# Side-chain replacements in a nanobody designed against BamC

The target was BamC from Aidingimonas, a subunit of the beta-barrel assembly machine; the sequence may cover just one domain. The site combined a helical face, adjoining strands and nearby loops, offering nonpolar patches and charged side chains.

Target sequence: MKGRFLIPSMLLMLAVTGCTTTPLPEQPRAQVMAVDAGAALQEAALMFADKGYVVRYADADLGRIDAERIGRPAYRVRLEVVEQGDRVLVSFSGRRGSQPIDPVSFDPLLAELQARLGRSP

Starting nanobody: QVQLQESGGGLVQAGGSLRLSCAASGRTDSIYSVGWFRQAPGKEREFVAAIKWSGGETNYADSVKGRFTISRDNAKNTVYLQMNSLKPEDTAVYYCAALVLSGKYDIRFYWGQGTQVTVSS

Predicted starting complex, target first:
Amino acid sequence: MKGRFLIPSMLLMLAVTGCTTTPLPEQPRAQVMAVDAGAALQEAALMFADKGYVVRYADADLGRIDAERIGRPAYRVRLEVVEQGDRVLVSFSGRRGSQPIDPVSFDPLLAELQARLGRSP
Amino acid sequence: QVQLQESGGGLVQAGGSLRLSCAASGRTDSIYSVGWFRQAPGKEREFVAAIKWSGGETNYADSVKGRFTISRDNAKNTVYLQMNSLKPEDTAVYYCAALVLSGKYDIRFYWGQGTQVTVSS
């Protein structure tokens, strides 16, 4: 009957729950993909550039790209590609300033990389 | 491979302007993007601006937006950094850098040797 009067209280609850932080260790976000390692590296570099990251290191022999998103805070991402038989392990890790990035935060980058690698020319 | 040569550095008064040039030679058809980084004494090298070789899309660090402009002269394989409203905080060695996608699956990042910019008050 009067349940609509409680809507303002929900806003206060959201503010309280967002304040707790615990430092997280750096952990990779990884997924196995059935793609060529070089293709994964090139598409990742293009993806980073298209999203406003600056690539600061890239080496196809090491299977590594380091990219940084410009802004506050400094947002540094490492992508690594390791061959595993007929597949590759693609992993993201990184830091925001001095703090490790929560691995689940890389889900959008991983999903976009998968989409790029699954598209026909 | 790609070689990069910076020029145009020097001493300038605060509020003044300077234009840096980055001439690219070698396999310039393999360049994906060119950017500028800077390193002040005792600080890490930081991103300034970048331009995609194709299409001309640009990206800027927040600290230089509205003051610096990156551009490319296709005919000369040269990237420019127009620096206006210079501040003493802009004093640094400025490095040109290129992201190169050469051949199938080869990805490399190249640095120039740097040019000194000094802004006096």
């Amino acid at each position: 009957m009067k349940g609509r009067f409680l809507i303002p209280s929900m806003l206060l609850m959201l503010a309280v729950t967002g304040c707790t932080t615990t430092p997280l260790p750096e952990q990779p976000r990884a997924q196995v993909m059935a793609v060529d390692a070089g293709a994964a590296l090139q598409e990742a570099a293009l993806m980073f550039a298209d999203k406003g990251y600056v690539v600061r290191y890239a080496d196809a022999d090491l299977g590594r790209i380091d990219a940084e998103r410009i802004g506050r805070p400094a947002y540094r991402v490492r992508l690594e590609v390791v061959e595993q038989g007929d597949r590759v392990l693609v992993s993201f890790s990184g830091r925001r300033g001095s703090q490790p990035i929560d691995p689940v935060s890389f889900d959008p980058l991983l999903a976009e990389l998968q989409a790029r690698l699954g598209r026909s020319p | 491979q790609v070689q990069l040569q910076e020029s145009g550095g020097g001493l300038v008064q605060a509020g003044g302007s300077l234009r840096l040039s980055c001439a690219a030679s070698g396999r310039t058809d393999s360049i994906y993007s060119v950017g500028w980084f800077r390193q002040a004494p005792g600080k890490e090298r930081e991103f300034v601006a970048a331009i995609k070789w194709s299409g001309g899309e640009t990206n800027y660090a927040d600290s230089v937006k509205g003051r610096f402009t990156i551009s490319r002269d296709n005919a000369k394989n040269t990237v420019y950094l127009q620096m206006n409203s210079l501040k003493p905080e802009d004093t640094a060695v400025y490095y040109c850098a290129a992201l190169v996608l050469s051949g199938k699956y080869d990805i490399r990042f190249y640095w120039g040797q740097g040019t000194q910019v000094t802004v006096s008050s």

Numbering runs sequentially along each chain, without an antibody scheme. All structures and binding outcomes were computed, and none was measured.

The nanobody initially rested CDR1 Y32 and CDR3 against the helix, and CDR3 also reached the target's V55–D61 stretch. Framework F37, R45 and F47 met target V54, R56 and I70, while E44 paired with target R76.

## 1. S33Q and Y105G

S33 in CDR1 had no consistent contact, while Y105 in CDR3 lay against target G38 and A39. Replacing both was predicted to stabilize the complex greatly, and both replacements were kept. Q33 found no steady partner, and G105 only grazed target G38, Q42 and A60. Losing the ring may have let CDR3 settle, though neither replacement was tested alone.

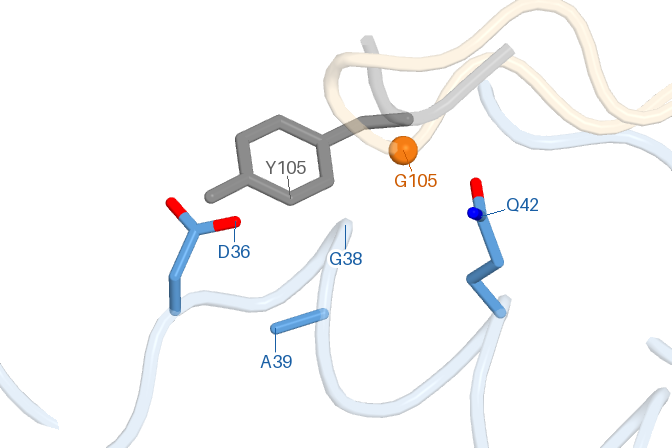
Y105G near target G38, A39 and Q42, with the old side chain gray, the new one orange and target residues blue. Dashes in these pictures mark polar contacts in a single prediction; only those that persist from model to model count as bonds in the text.

## 2. L99R and R108V

In CDR3, L99 touched target V55, and R108 formed salt bridges with target D59 and D61. This variant was far inferior by the score to the best design so far. It could not be placed reliably. Adding charge at a nonpolar contact and removing it beside the aspartates could each have hurt.

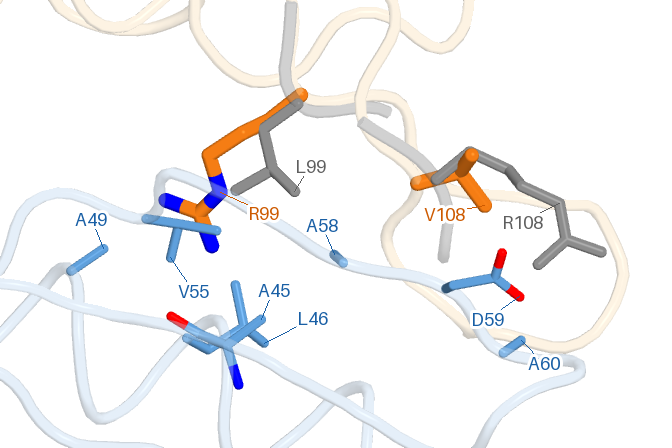
L99R and R108V overlaid on the earlier pose, near target V55 and D59.

## 3. L99E and D106S

L99, against target V55, was replaced along with CDR3 D106, which brushed target A60. The prediction was a strongly destabilized complex. No dependable arrangement emerged. Glutamate, like arginine, may be costly to bury against valine, although D106S could have contributed.

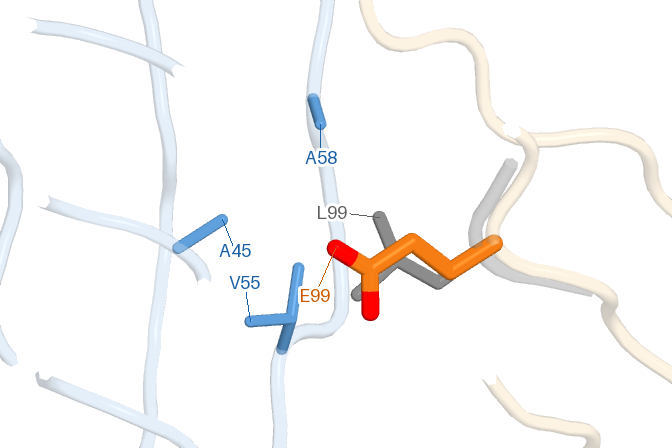
L99E overlaid on the earlier pose, near target A45 and V55.

## 4. I107T and F109W

CDR3 I107 nestled against target L41, A58, A60 and I65, and F109 lay along V55–A58. Their backbones hydrogen-bonded to those of target A60 and A58, respectively. By the score, the variant was much inferior. Its binding mode was uncertain; threonine may have been too polar, or tryptophan too large for the backbone pairing.

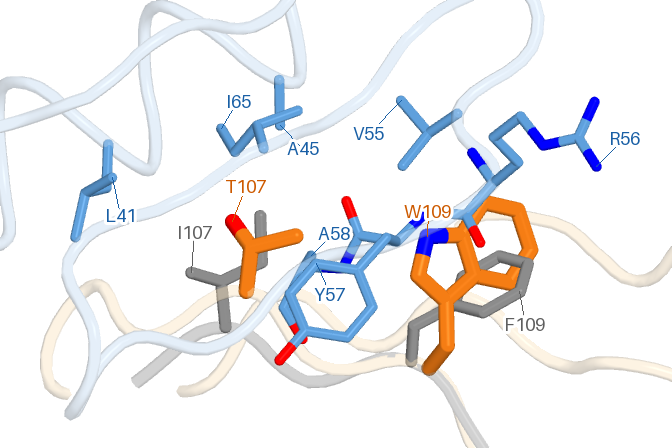
I107T and F109W overlaid on the earlier pose, near target L41 and V55–A58.

## 5. R108Y and F109G

These replacements affected the salt bridges to target D59 and D61 and the neighboring contact along V55–A58. They were predicted to destabilize the complex severely. The model gave no trustworthy placement. Tyrosine lacks the positive charge, and glycine leaves the strand uncovered, so either could be responsible.

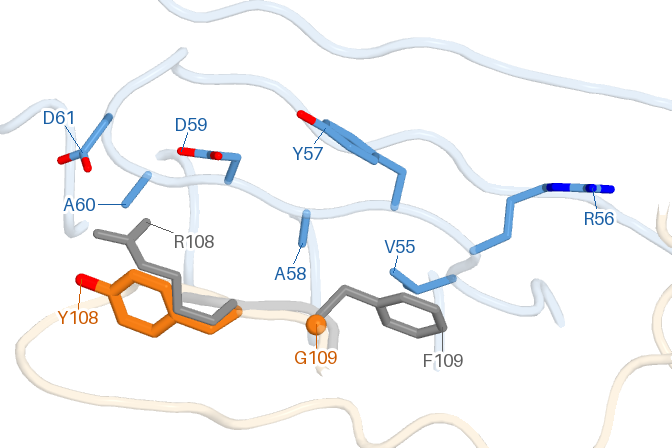
R108Y and F109G overlaid on the earlier pose, along target V55–D61.

## 6. Y32M and I107F

Y32 in CDR1 leaned on target L46 and A49, while I107 occupied the patch around L41. The variant came out far inferior by the score. M32 retained only L46, and F107 kept L41, A58 and the A60 backbone bond. Elsewhere, binder F109 lost its hold on target A58, and R45 its backbone bond to target R56. The larger ring may have pried the chains apart, though Y32M was not excluded.

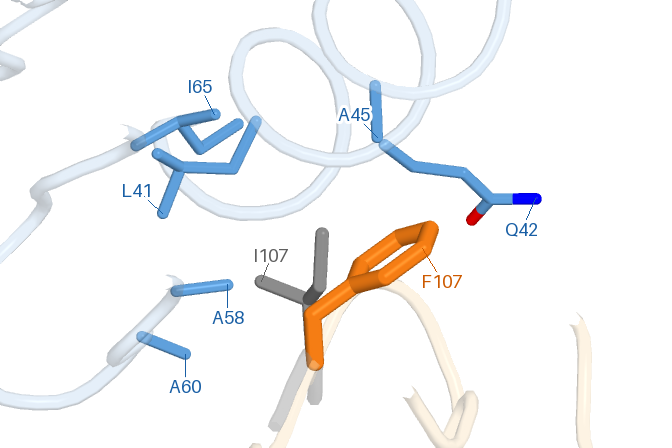
I107F among target L41, A58, A60 and I65.

## 7. I107V

I107, touching target L41, A58, A60 and I65, was shortened by one carbon. This was predicted to stabilize the complex, and valine was carried forward. V107 contacted target L41 and Q42 and preserved the A60 backbone bond. A smaller, still nonpolar, beta-branched side chain probably fitted more comfortably.

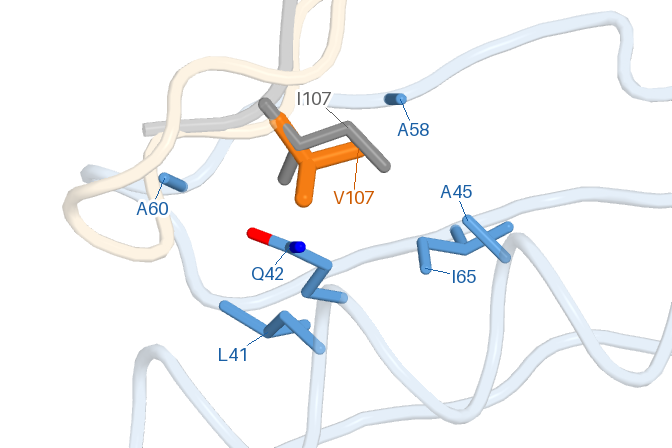
I107V beside target L41, Q42 and A60.

## 8. L99R and F109H

L99 and F109 both touched target V55, with F109 continuing to A58. Replacing them gave a design much inferior by the score to the best design so far. Its position on the target was unresolved. Both new side chains brought polarity to a shared nonpolar contact, a plausible cause.

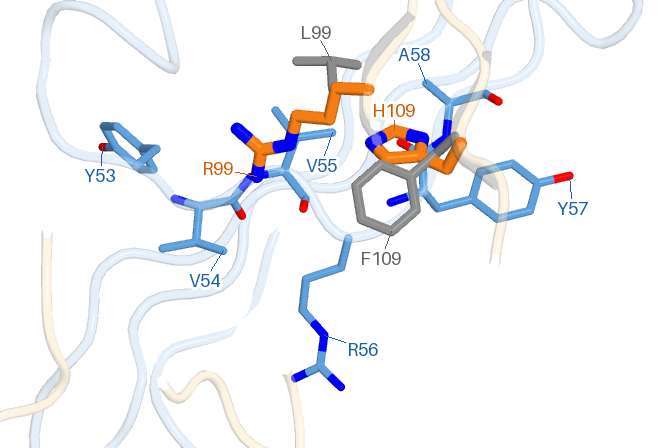
L99R and F109H overlaid on the earlier pose, along target Y53–A58.

## 9. D106Y and F109Y

D106 skimmed target A60, and F109 covered V55–A58. With tyrosine at both positions, the complex was predicted to be heavily destabilized. No convincing docked structure resulted. The extra hydroxyl at 109 may have lacked room or a partner, but the new ring at 106 was equally suspect.

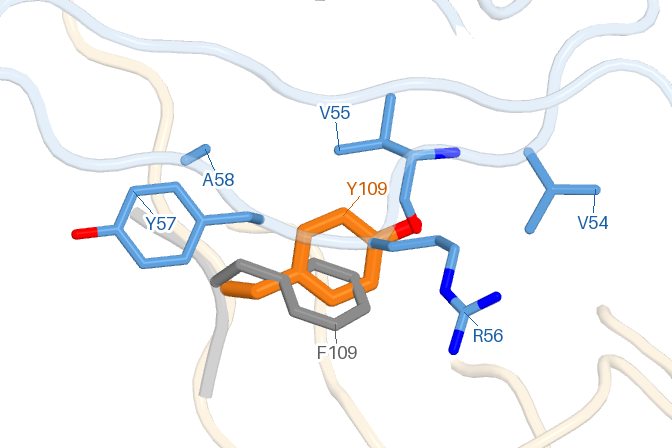
F109Y overlaid on the earlier pose, along target V54–A58.

## 10. R108F and F109D

R108 paired with target D59 and D61, next to F109 on the strand. The score made this variant far inferior. The nanobody had no well-defined placement. Exchanging a positive charge for a nearby negative one probably suited this acidic stretch poorly.

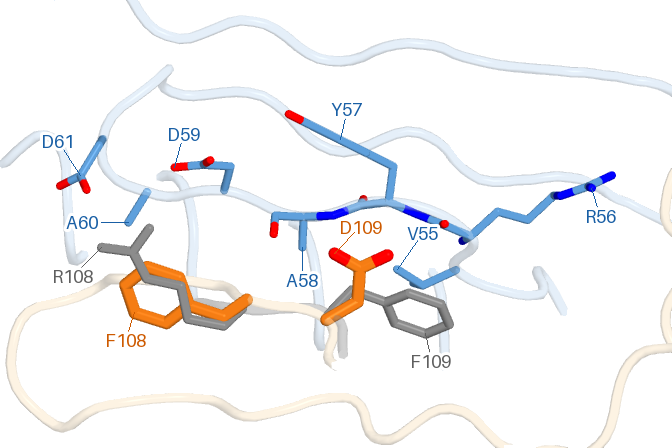
R108F and F109D overlaid on the earlier pose, along target V55–D61.

## 11. S102P and R108S

CDR3 S102 lightly touched target Q42, and R108 bridged D59 and D61. A large destabilization was predicted. Neither new residue held a steady contact, and binder V107 lost target Q42 and its A60 backbone bond. New contacts from binder A50 to target V54 and binder K52 to target A49 did not compensate. CDR3 probably loosened through the missing charge, proline's constraint, or both.

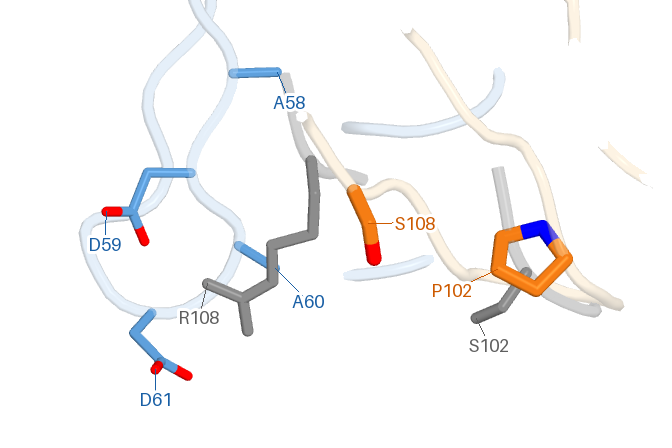
R108S and S102P, with target A58–D61.

## 12. V107S and F109Y

V107 met target L41 and Q42, F109 met V55–A58, and both paired with the target backbone. Their replacement proved greatly inferior by the score. The complex could not be modelled with confidence. Hydroxyls may be unwelcome at these largely nonpolar contacts, though the two effects were inseparable.

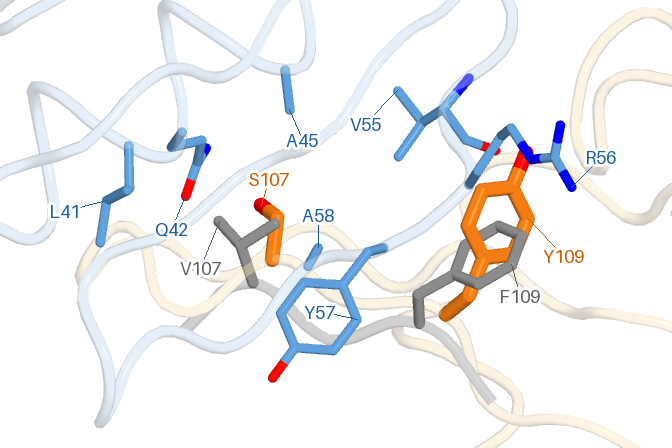
V107S and F109Y overlaid on the earlier pose, near target L41 and V55–A58.

## 13. R108K

Here only R108, the partner of target D59 and D61, changed. The replacement was predicted to destabilize the complex substantially. K108 still formed the salt bridges, so the contacts did not explain the loss. Arginine's broad guanidinium group may offer hydrogen-bond geometry that lysine cannot match.

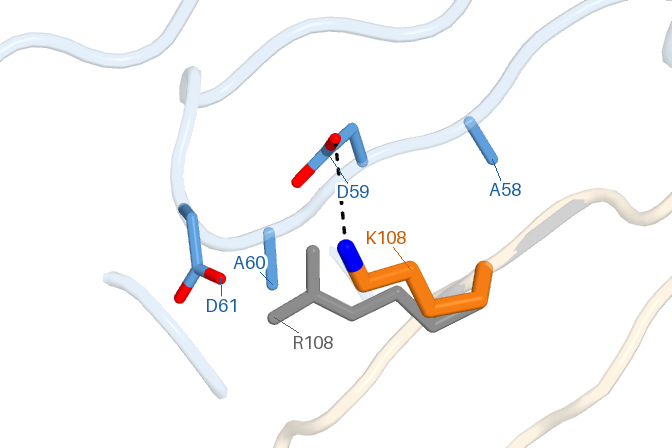
R108K beside target D59 and D61.

## 14. K104R and F109V

CDR3 K104 had no lasting contact, whereas F109 lay along target V55–A58. The variant was superior by the score and became the best design so far. R104 stayed unengaged, and V109 preserved the strand contacts and A58 backbone bond. Binder Q33 now touched target V54 and hydrogen-bonded to the backbone of Y53 and V55, although V107 lost target Q42. Compact, nonpolar valine may have let Q33 approach, but K104R could share the credit.

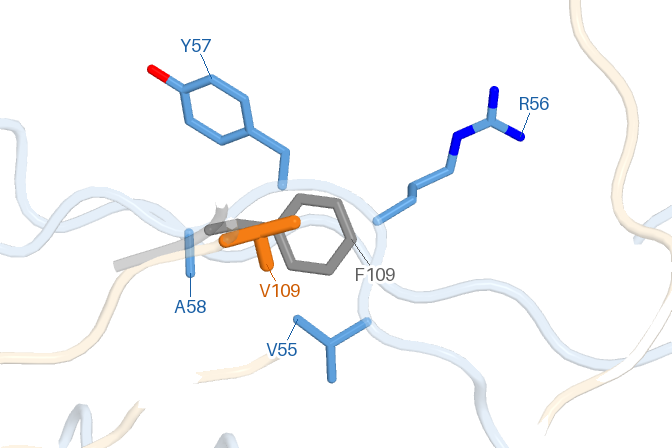
F109V along target V55–A58.

## 15. L99W

L99 now touched target A45 as well as V55. Tryptophan there was predicted to destabilize the complex sharply. No reliable binding mode remained. Since this replacement stood alone, the likely lesson was that the space between helix and strand could not accommodate an indole.

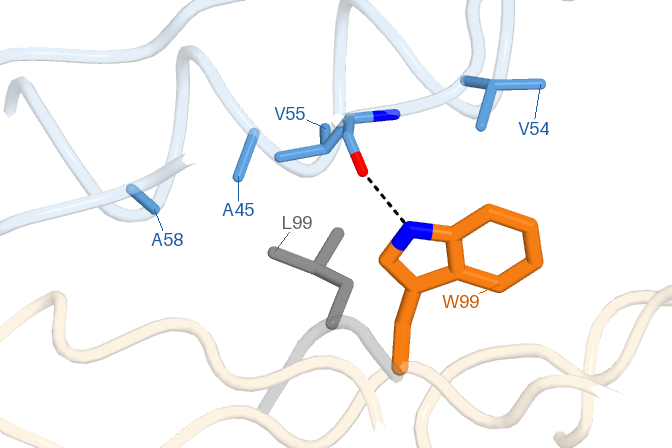
L99W overlaid on the earlier pose, near target A45 and V55.

## 16. N59K and G105D

N59 in CDR2 rested on target G52, and G105 grazed G38, Q42 and A60. By the score, the variant was inferior. K59 kept G52, while D105 only brushed A60. Binder R104 gained target G38 and A39, and Y32 regained A49, but Q33 lost its contacts along target Y53–V55. A side chain at 105 may have shifted the nanobody, though N59K could also have mattered.

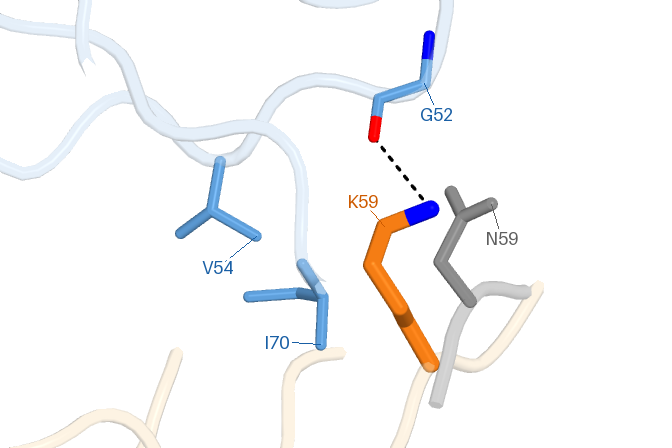
N59K near target G52, V54 and I70.

## The final design and what the target wants

Variant 14 was the best overall, carrying S33Q, K104R, Y105G, I107V and F109V. It was far superior to the start by the score, with a confidently predicted interface.

Final nanobody: QVQLQESGGGLVQAGGSLRLSCAASGRTDSIYQVGWFRQAPGKEREFVAAIKWSGGETNYADSVKGRFTISRDNAKNTVYLQMNSLKPEDTAVYYCAALVLSGRGDVRVYWGQGTQVTVSS

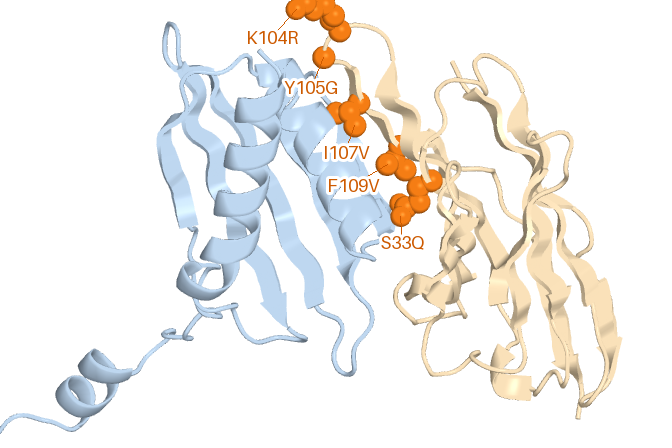
The final complex, with the target pale blue, the binder pale orange and side chains differing from the start as orange spheres.

The predictions favor a CDR3 whose backbone pairs with target A58 and A60, using compact nonpolar valines at 107 and 109. Between them, they favor arginine at 108, facing target D59 and D61; even lysine fell well short. Leucine at 99 suits target A45 and V55. Glutamine at 33, reaching the target backbone, and glycine at 105 belong to the favored combination, though neither was tested alone.

Around this core, binder Y32 and L101 cover target L46, F37 and F47 cover V54, and E44 and K52 pair with target R76 and D50. Of these, only Y32 was varied.

The predictions argue against tryptophan at 99 and against giving up R108. More tentatively, because the evidence came from paired replacements, they disfavor charge at 99, polar or enlarged side chains at 107 and 109, and glycine at 109.